# A minibinder at the strand edge of an alphaproteobacterial thioesterase

The binder covered an exposed β-strand of a thioesterase from Alphaproteobacteria, together with a neighbouring helix and several loops. Its own first strand paired with the target's strand, while its helices and loops lay against the surrounding surface. All structures and outcomes described here were computed, and none was tested experimentally.

Target sequence: MNKQSQNSVDARPIALSRNDLPSGLWSGKVTFRHGQCDPAGIVYTPEFFNVFNQVIEEWFCSRLGINYYEIIGPRRTGIGYVNAAATFFAPCKMGDEVEIFVMVDKVGNKSYQLVLHAMLGDNEALRGYFTTVATSLDTHRPIPIPNDIREAMLEYSAEP

Starting binder, 89 residues: SDREAVTAWLDELWATGSAQAIHIDIDANADPDPNYGRLTITVWFRDGTDVTASRRVPREIAFTPGIDEPIVAVELEALRADRAARAAQ

Predicted structure:
Amino acid sequence: MNKQSQNSVDARPIALSRNDLPSGLWSGKVTFRHGQCDPAGIVYTPEFFNVFNQVIEEWFCSRLGINYYEIIGPRRTGIGYVNAAATFFAPCKMGDEVEIFVMVDKVGNKSYQLVLHAMLGDNEALRGYFTTVATSLDTHRPIPIPNDIREAMLEYSAEP
Amino acid sequence: SDREAVTAWLDELWATGSAQAIHIDIDANADPDPNYGRLTITVWFRDGTDVTASRRVPREIAFTPGIDEPIVAVELEALRADRAARAAQ
Repeated sequence: MNKQSQNSVDARPIALSRNDLPSGLWSGKVTFRHGQCDPAGIVYTPEFFNVFNQVIEEWFCSRLGINYYEIIGPRRTGIGYVNAAATFFAPCKMGDEVEIFVMVDKVGNKSYQLVLHAMLGDNEALRGYFTTVATSLDTHRPIPIPNDIREAMLEYSAEP
Repeated sequence: SDREAVTAWLDELWATGSAQAIHIDIDANADPDPNYGRLTITVWFRDGTDVTASRRVPREIAFTPGIDEPIVAVELEALRADRAARAAQ
């Protein structure tokens, strides 16, 4: 079942606790602000895709040591998503801080899959799923994942 | 506004404990026409039921980080209406 999201199978998603996550994952912290929230202080649901994107960019730069913006710019490599999904288990409110852990789920030849676990305290509030196919911005065709990206992701996902 | 109306419905789902989970999926390759992808939204309710709505979207939306709030709001309103119609049966 290629490219099938968790929703395309009839399975109910189950929120994790913090103890369910592997140790040693990199995380980014996000505190929700007034402009991301409705008048009652609840974070607007679509804002979470923007938040996940920011955390992925930060992970590339801070943990993988790869300048995310140079990939798309001078390196002429597209790393946009072919699938982007999120599961919401609980609302977040203005002033809440979530810790968003990045997992590399799969590294293929031309694609990789990331899963992001957003934890509000000990409980998962959101989970993001992102599948990327590396592409040439010159030919618009899939290419093998660039070596520096591939090796950094494999190093990140390897057990110590 | 549409943003506020959708948010109020989601807040109600969470506040009443009706929703267990909400899933939003954009898949660039799920539509047979290569110019389109698909947006699918599923709500699982604690009473064991679920609702799903799906629509065609421009394929490039999956490539670009972030989701257009009006598109998501429209799909959430469709789910709200479908849930209400099913409850009235």

## The N-terminal loop and the helical flank

The first mutant, Trp44→Ile, replaced a ring on the binder's second strand that rested against target Arg12 and Pro13. It did essentially nothing to predicted binding, and the starting design remained the running best. Isoleucine kept only the Pro13 contact, suggesting that a large ring was dispensable here.

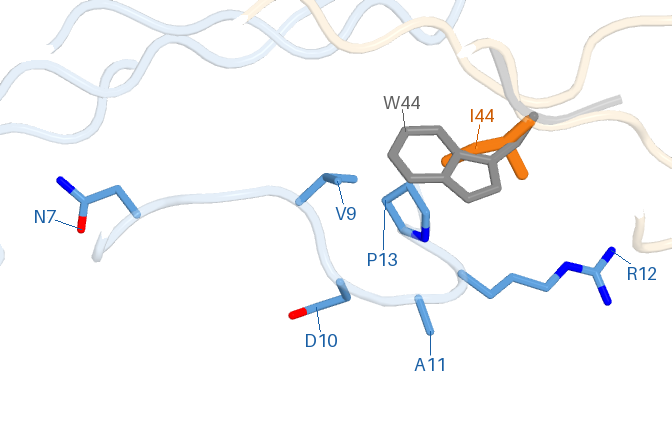
Trp44→Ile beside target Arg12 and Pro13, with the old side chain in gray, the new one in orange and target residues in blue. The close-ups each come from a single predicted structure, whose polar contacts are dashed; the description keeps to bonds found in a majority of the models.

Thr7→Glu/Thr42→Ile/Trp44→Tyr revisited that ring, along with a first-helix threonine touching target Asp38 and Tyr44 and a second-strand threonine with no steady target contact. The predicted verdict was favorable, and this mutant became the running best. Glu7 hydrogen-bonded to the backbone and side chain of target Thr45, despite lying near the like-charged Asp38. The binder's new tyrosine retained the tryptophan's contacts, and Ile42 stayed off the interface. No single mutation could be credited.

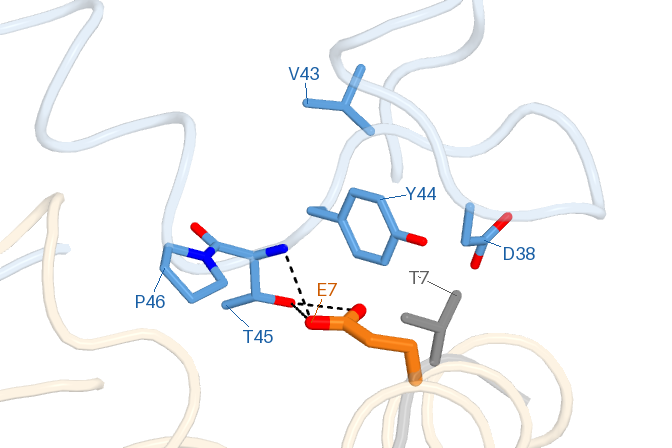
Thr7→Glu among target Asp38, Tyr44, Thr45 and Pro46.

Glu4→Ala/Leu10→Val/Asp11→Asn altered the first helix, where Glu4 touched target Pro39, Leu10 grazed target Thr45, and Asp11 lay against target Ile42 near Asp38. Relative to the running best, modelled binding persisted unchanged. Asn11 exchanged a like-charge pairing for a hydrogen bond to Asp38, Ala4 lost Pro39, and Val10 behaved like leucine. These effects may have been small or may have cancelled, and the mutations were not kept.

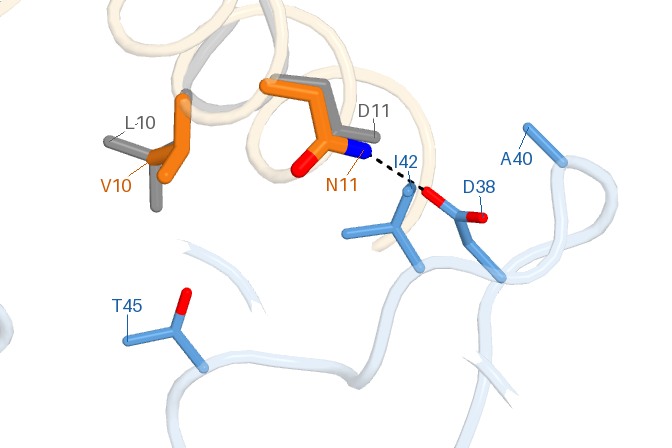
Asp11→Asn and Leu10→Val near target Asp38, Ile42 and Thr45.

## The paired strands and their surroundings

His23→Phe/Asp27→Ile/Phe63→Trp changed the first strand and second helix. Binder His23 had hydrogen-bonded to target Thr87 and the Ala86 backbone while touching Tyr129; binder Asp27 had brushed target Val82 and Asn83, and binder Phe63 had leaned on target Tyr81. The effect was to reduce predicted binding greatly, and the binder could no longer be placed reliably. Phenylalanine cannot make histidine's side-chain hydrogen bonds, a plausible cause, although the other mutations may have contributed.

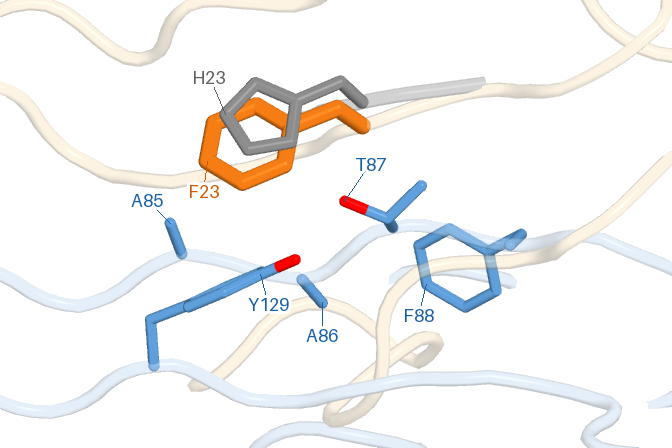
His23→Phe laid onto the earlier design's pose, beside target Ala86, Thr87 and Tyr129.

Thr52→Leu affected a third-strand residue with no lasting target contact. The computed verdict was neutral. Leucine also stayed clear of the target, which probably explained the indifference, although contacts shifted elsewhere: target Arg12 gained a salt bridge to binder Asp50 and lost hydrogen bonds to the nearby binder backbone.

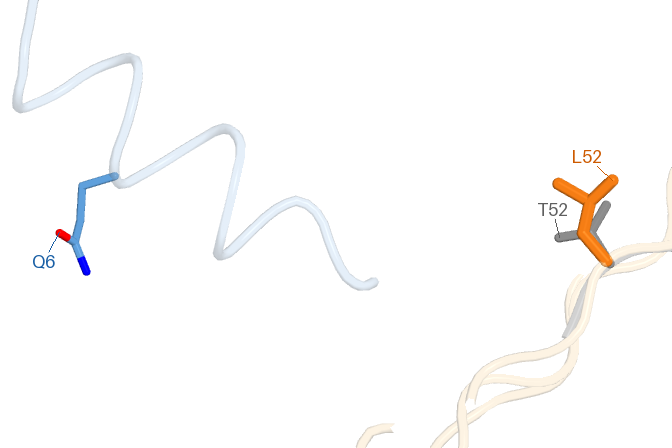
Thr52→Leu with target Gln6.

In Trp14→Val/Gln20→Phe/Asp50→Ser, the original first-helix tryptophan had spanned target Phe88, Phe89, Ala90 and Pro91. The first-strand glutamine had hydrogen-bonded to the target Pro13 backbone, and the third-strand aspartate had no stable partner on the target. Predicted binding deteriorated. Val14 no longer reached the target, Phe20 lay against target Arg12, and binder Ile22 lost its packing with Phe88. Uncovering this hydrophobic patch was a likely cause, though it was not tested alone.

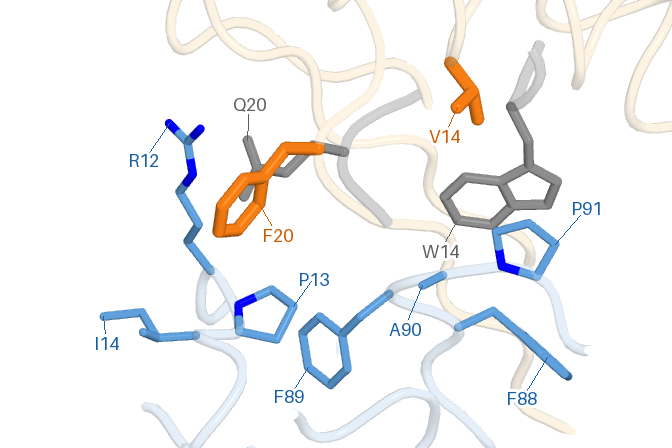
Gln20→Phe and Trp14→Val with target Arg12, Pro13 and Phe88 through Pro91.

Glu4→Ala/Glu60→Pro/Ala62→Leu again removed the glutamate touching target Pro39. It also changed the second helix, where Glu60 had no steady contact and Ala62 skimmed target Tyr81, Val82 and Ala84. This did essentially nothing to modelled binding. Leu62 settled against Tyr81 and Val82 and made a backbone hydrogen bond with Tyr81, but losses at Pro39 and elsewhere may have offset the added packing.

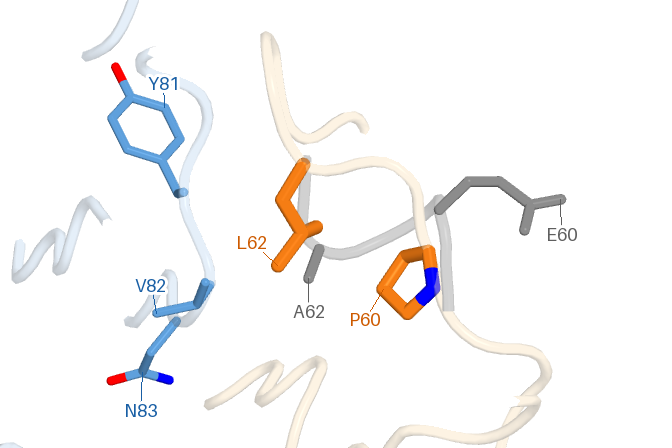
Ala62→Leu and Glu60→Pro near target Tyr81, Val82 and Asn83.

Arg3→Leu/Ile22→Lys/Glu69→Pro spanned the site. Binder Arg3 had touched target Tyr44, binder Ile22 had met target Phe88 through backbone pairing and packing, and third-helix Glu69 had touched target Pro46. The predicted verdict was strongly unfavorable, with no dependable bound arrangement. A charge beside the Phe88 ring could have been costly, as could a proline in a helix, and the two explanations could not be separated.

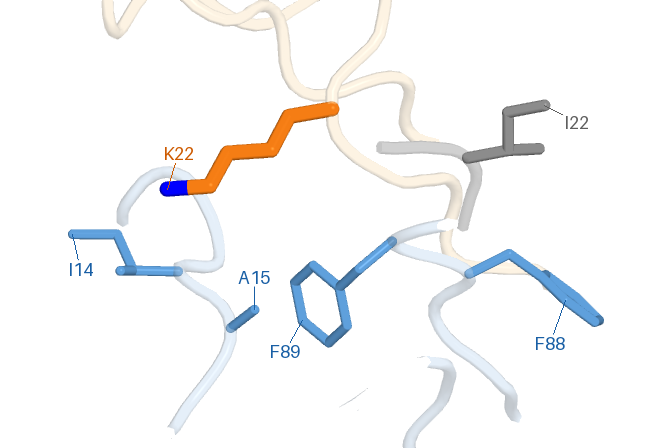
Ile22→Lys laid onto the earlier design's pose, near target Phe88 and Phe89.

Ala21→Leu/Ile24→Val/Phe63→Ile exchanged one set of hydrophobic residues for another. On the first strand, Ala21 had touched target Phe89 and Ile24 had met target Phe49 and Phe88, while binder Phe63 had rested on target Tyr81. Relative to the running best, computed binding deteriorated. Leu21 additionally reached target Pro13 and Thr87, Val24 kept its partners, and Ile63 traded packing for a backbone hydrogen bond. Binder Glu7 and Gln20 lost hydrogen bonds. Crowding at position 21 or looser filling at 24 was conceivable, but the contacts singled out no cause.

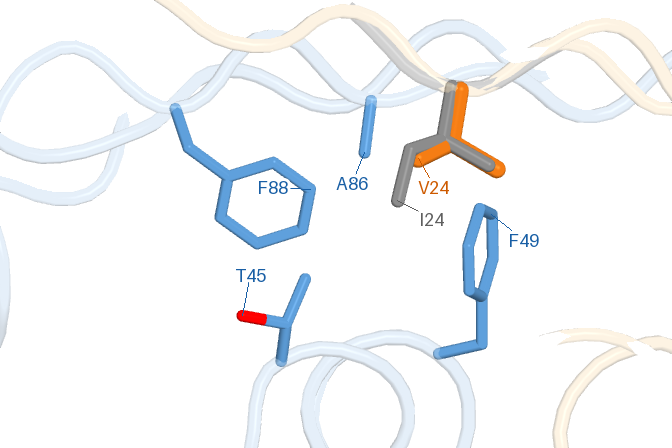
Ile24→Val among target Thr45, Phe49, Ala86 and Phe88.

Ile22→Glu/Phe45→Leu/Ala62→Tyr changed the isoleucine against target Phe88, a second-strand residue whose backbone bonded to target Arg12, and the alanine near target Tyr81. Its effect was to reduce predicted binding sharply, leaving no trustworthy complex to inspect. Both mutants with a charge at position 22 had thus fared badly, consistent with a need for a nonpolar side chain, although each carried other mutations.

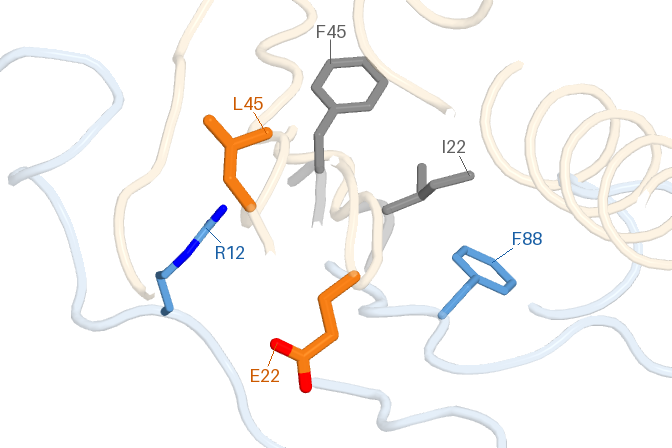
Ile22→Glu and Phe45→Leu laid onto the earlier design's pose, with target Arg12 and Phe88.

## The binder's helices and the interface rim

Leu10→Val, now made alone, shortened the residue that grazed target Thr45. The modelled verdict was neutral. Valine made the same glancing contact, suggesting that this position contributed little.

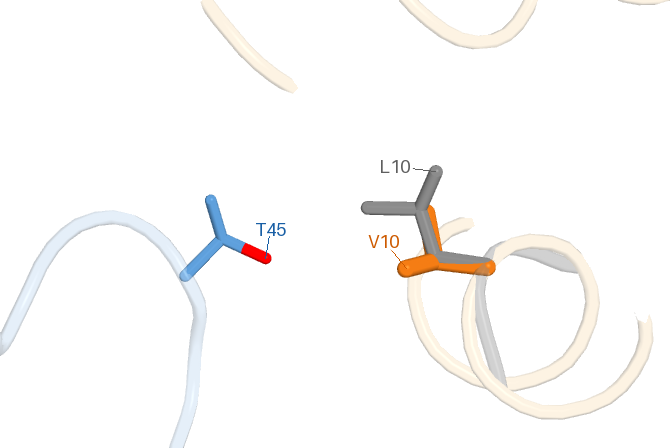
Leu10→Val beside target Thr45.

Glu7→Tyr replaced the glutamate that hydrogen-bonded to target Thr45, touched target Tyr44 and lay near target Asp38. Predicted binding persisted unchanged. The ring lay against target Tyr44 and Pro46, so added packing and relief of repulsion may have compensated for the lost hydrogen bonds, or those bonds mattered little.

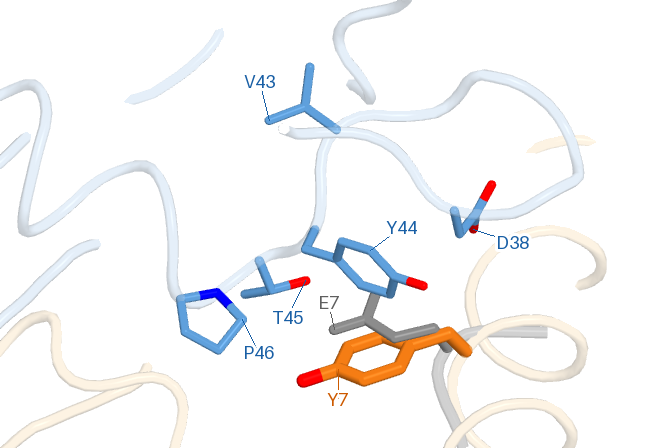
Glu7→Tyr among target Asp38, Tyr44, Thr45 and Pro46.

Ala78→Val enlarged a third-helix residue with no steady target contact. Its effect was to improve predicted binding, and it joined the running best. Val78 remained off the interface, but binder Asp68 and Ile71 now met target Pro46, and Ile71 also reached target Phe49. Binder Val72 left Pro46, and binder Glu7 lost its bonds to target Thr45. The benefit was presumably indirect, perhaps through a change in how the helix was seated.

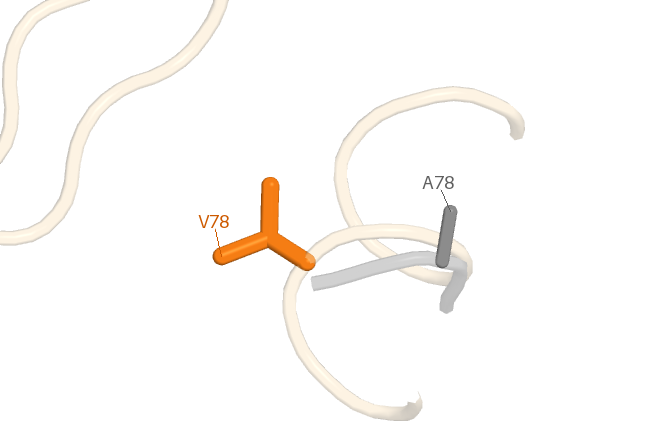
Ala78→Val, with no target residue close enough to be drawn.

Gln20→Arg/Ile26→Phe/Phe63→Arg replaced a glutamine hydrogen-bonded to target Arg12 and Pro13, a first-strand isoleucine whose backbone bonded to target Asn83 and Ala84, and the ring on target Tyr81. The computed verdict was neutral. Arg20 kept the Pro13 bond but brought positive charge near Arg12. Phe26 preserved the backbone bonds and added packing with target Phe49 and Ala84, while Arg63 bonded to the Tyr81 backbone. Gains and penalties may have balanced.

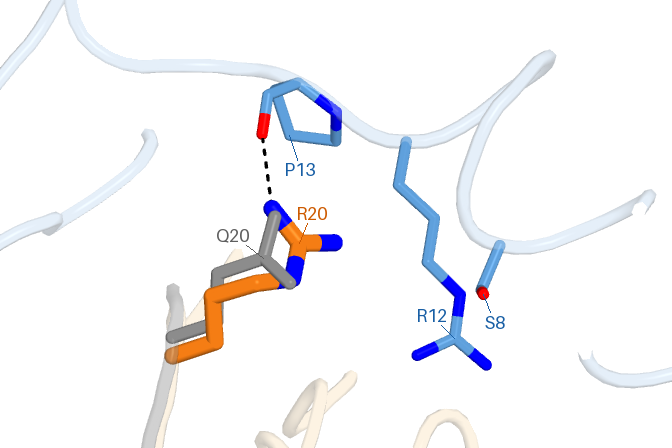
Gln20→Arg near target Ser8, Arg12 and Pro13.

Leu10→Lys/Tyr44→Thr/Glu75→His changed two helical residues that lightly touched target Thr45, and the binder tyrosine against target Arg12 and Pro13. Relative to the running best, predicted binding held steady. Lys10 still grazed Thr45, Thr44 kept only Arg12, and His75 had no lasting contact. Binder Asp11 lost target Ile42, while binder Phe63 gained contacts along target Val82 to Ala84. The mutated positions appeared peripheral enough to tolerate quite different chemistry.

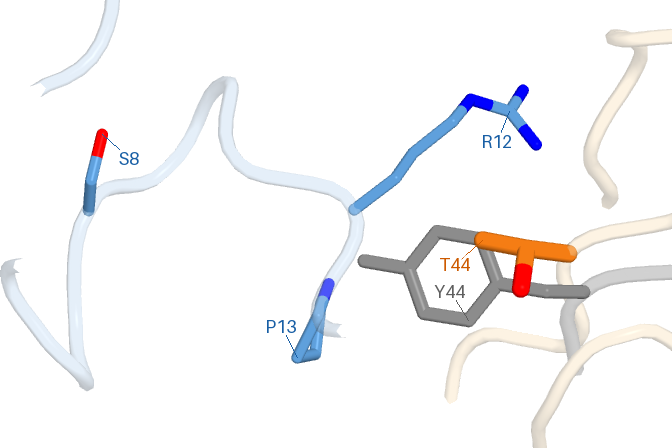
Binder Tyr44→Thr near target Ser8, Arg12 and Pro13.

## The interface as a whole

The best design carried Thr7→Glu/Thr42→Ile/Trp44→Tyr/Ala78→Val. It was predicted to bind far better than the starting design, and its interface was modelled with confidence.

Final sequence: SDREAVEAWLDELWATGSAQAIHIDIDANADPDPNYGRLTIIVYFRDGTDVTASRRVPREIAFTPGIDEPIVAVELEVLRADRAARAAQ

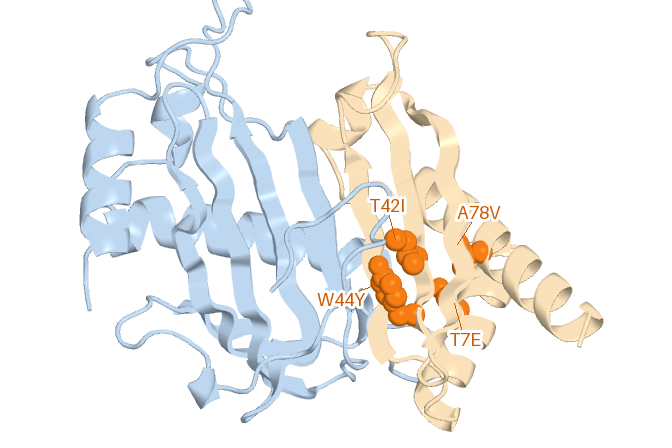
The final complex, with the target in pale blue, the binder in pale orange and side chains that differ from the start as orange spheres.

The predictions favored a binder whose residues 22 to 28 paired, backbone to backbone, with target Val82 to Phe88. Nonpolar Ile22 and Ile24 covered target Phe88, with Ile24 also meeting Phe49, while polar His23 and Asp25 hydrogen-bonded to target Thr87 and Asn83. Around this strand, the favored design kept a large aromatic residue, Trp14, over target Phe88 to Pro91. It also brought Ile71 against target Pro46 and Phe49, an arrangement that came with valine at position 78.

Binder positions 7, 10, 44 and 52 accepted varied side chains, and extra contacts did not by themselves improve predicted binding. The predictions disfavored mutants that put a charge at position 22, removed the hydrogen-bonding side chain at 23, shrank Trp14, or combined a larger residue at 21 with a smaller one at 24. Each of these cautions rested on several mutations made together.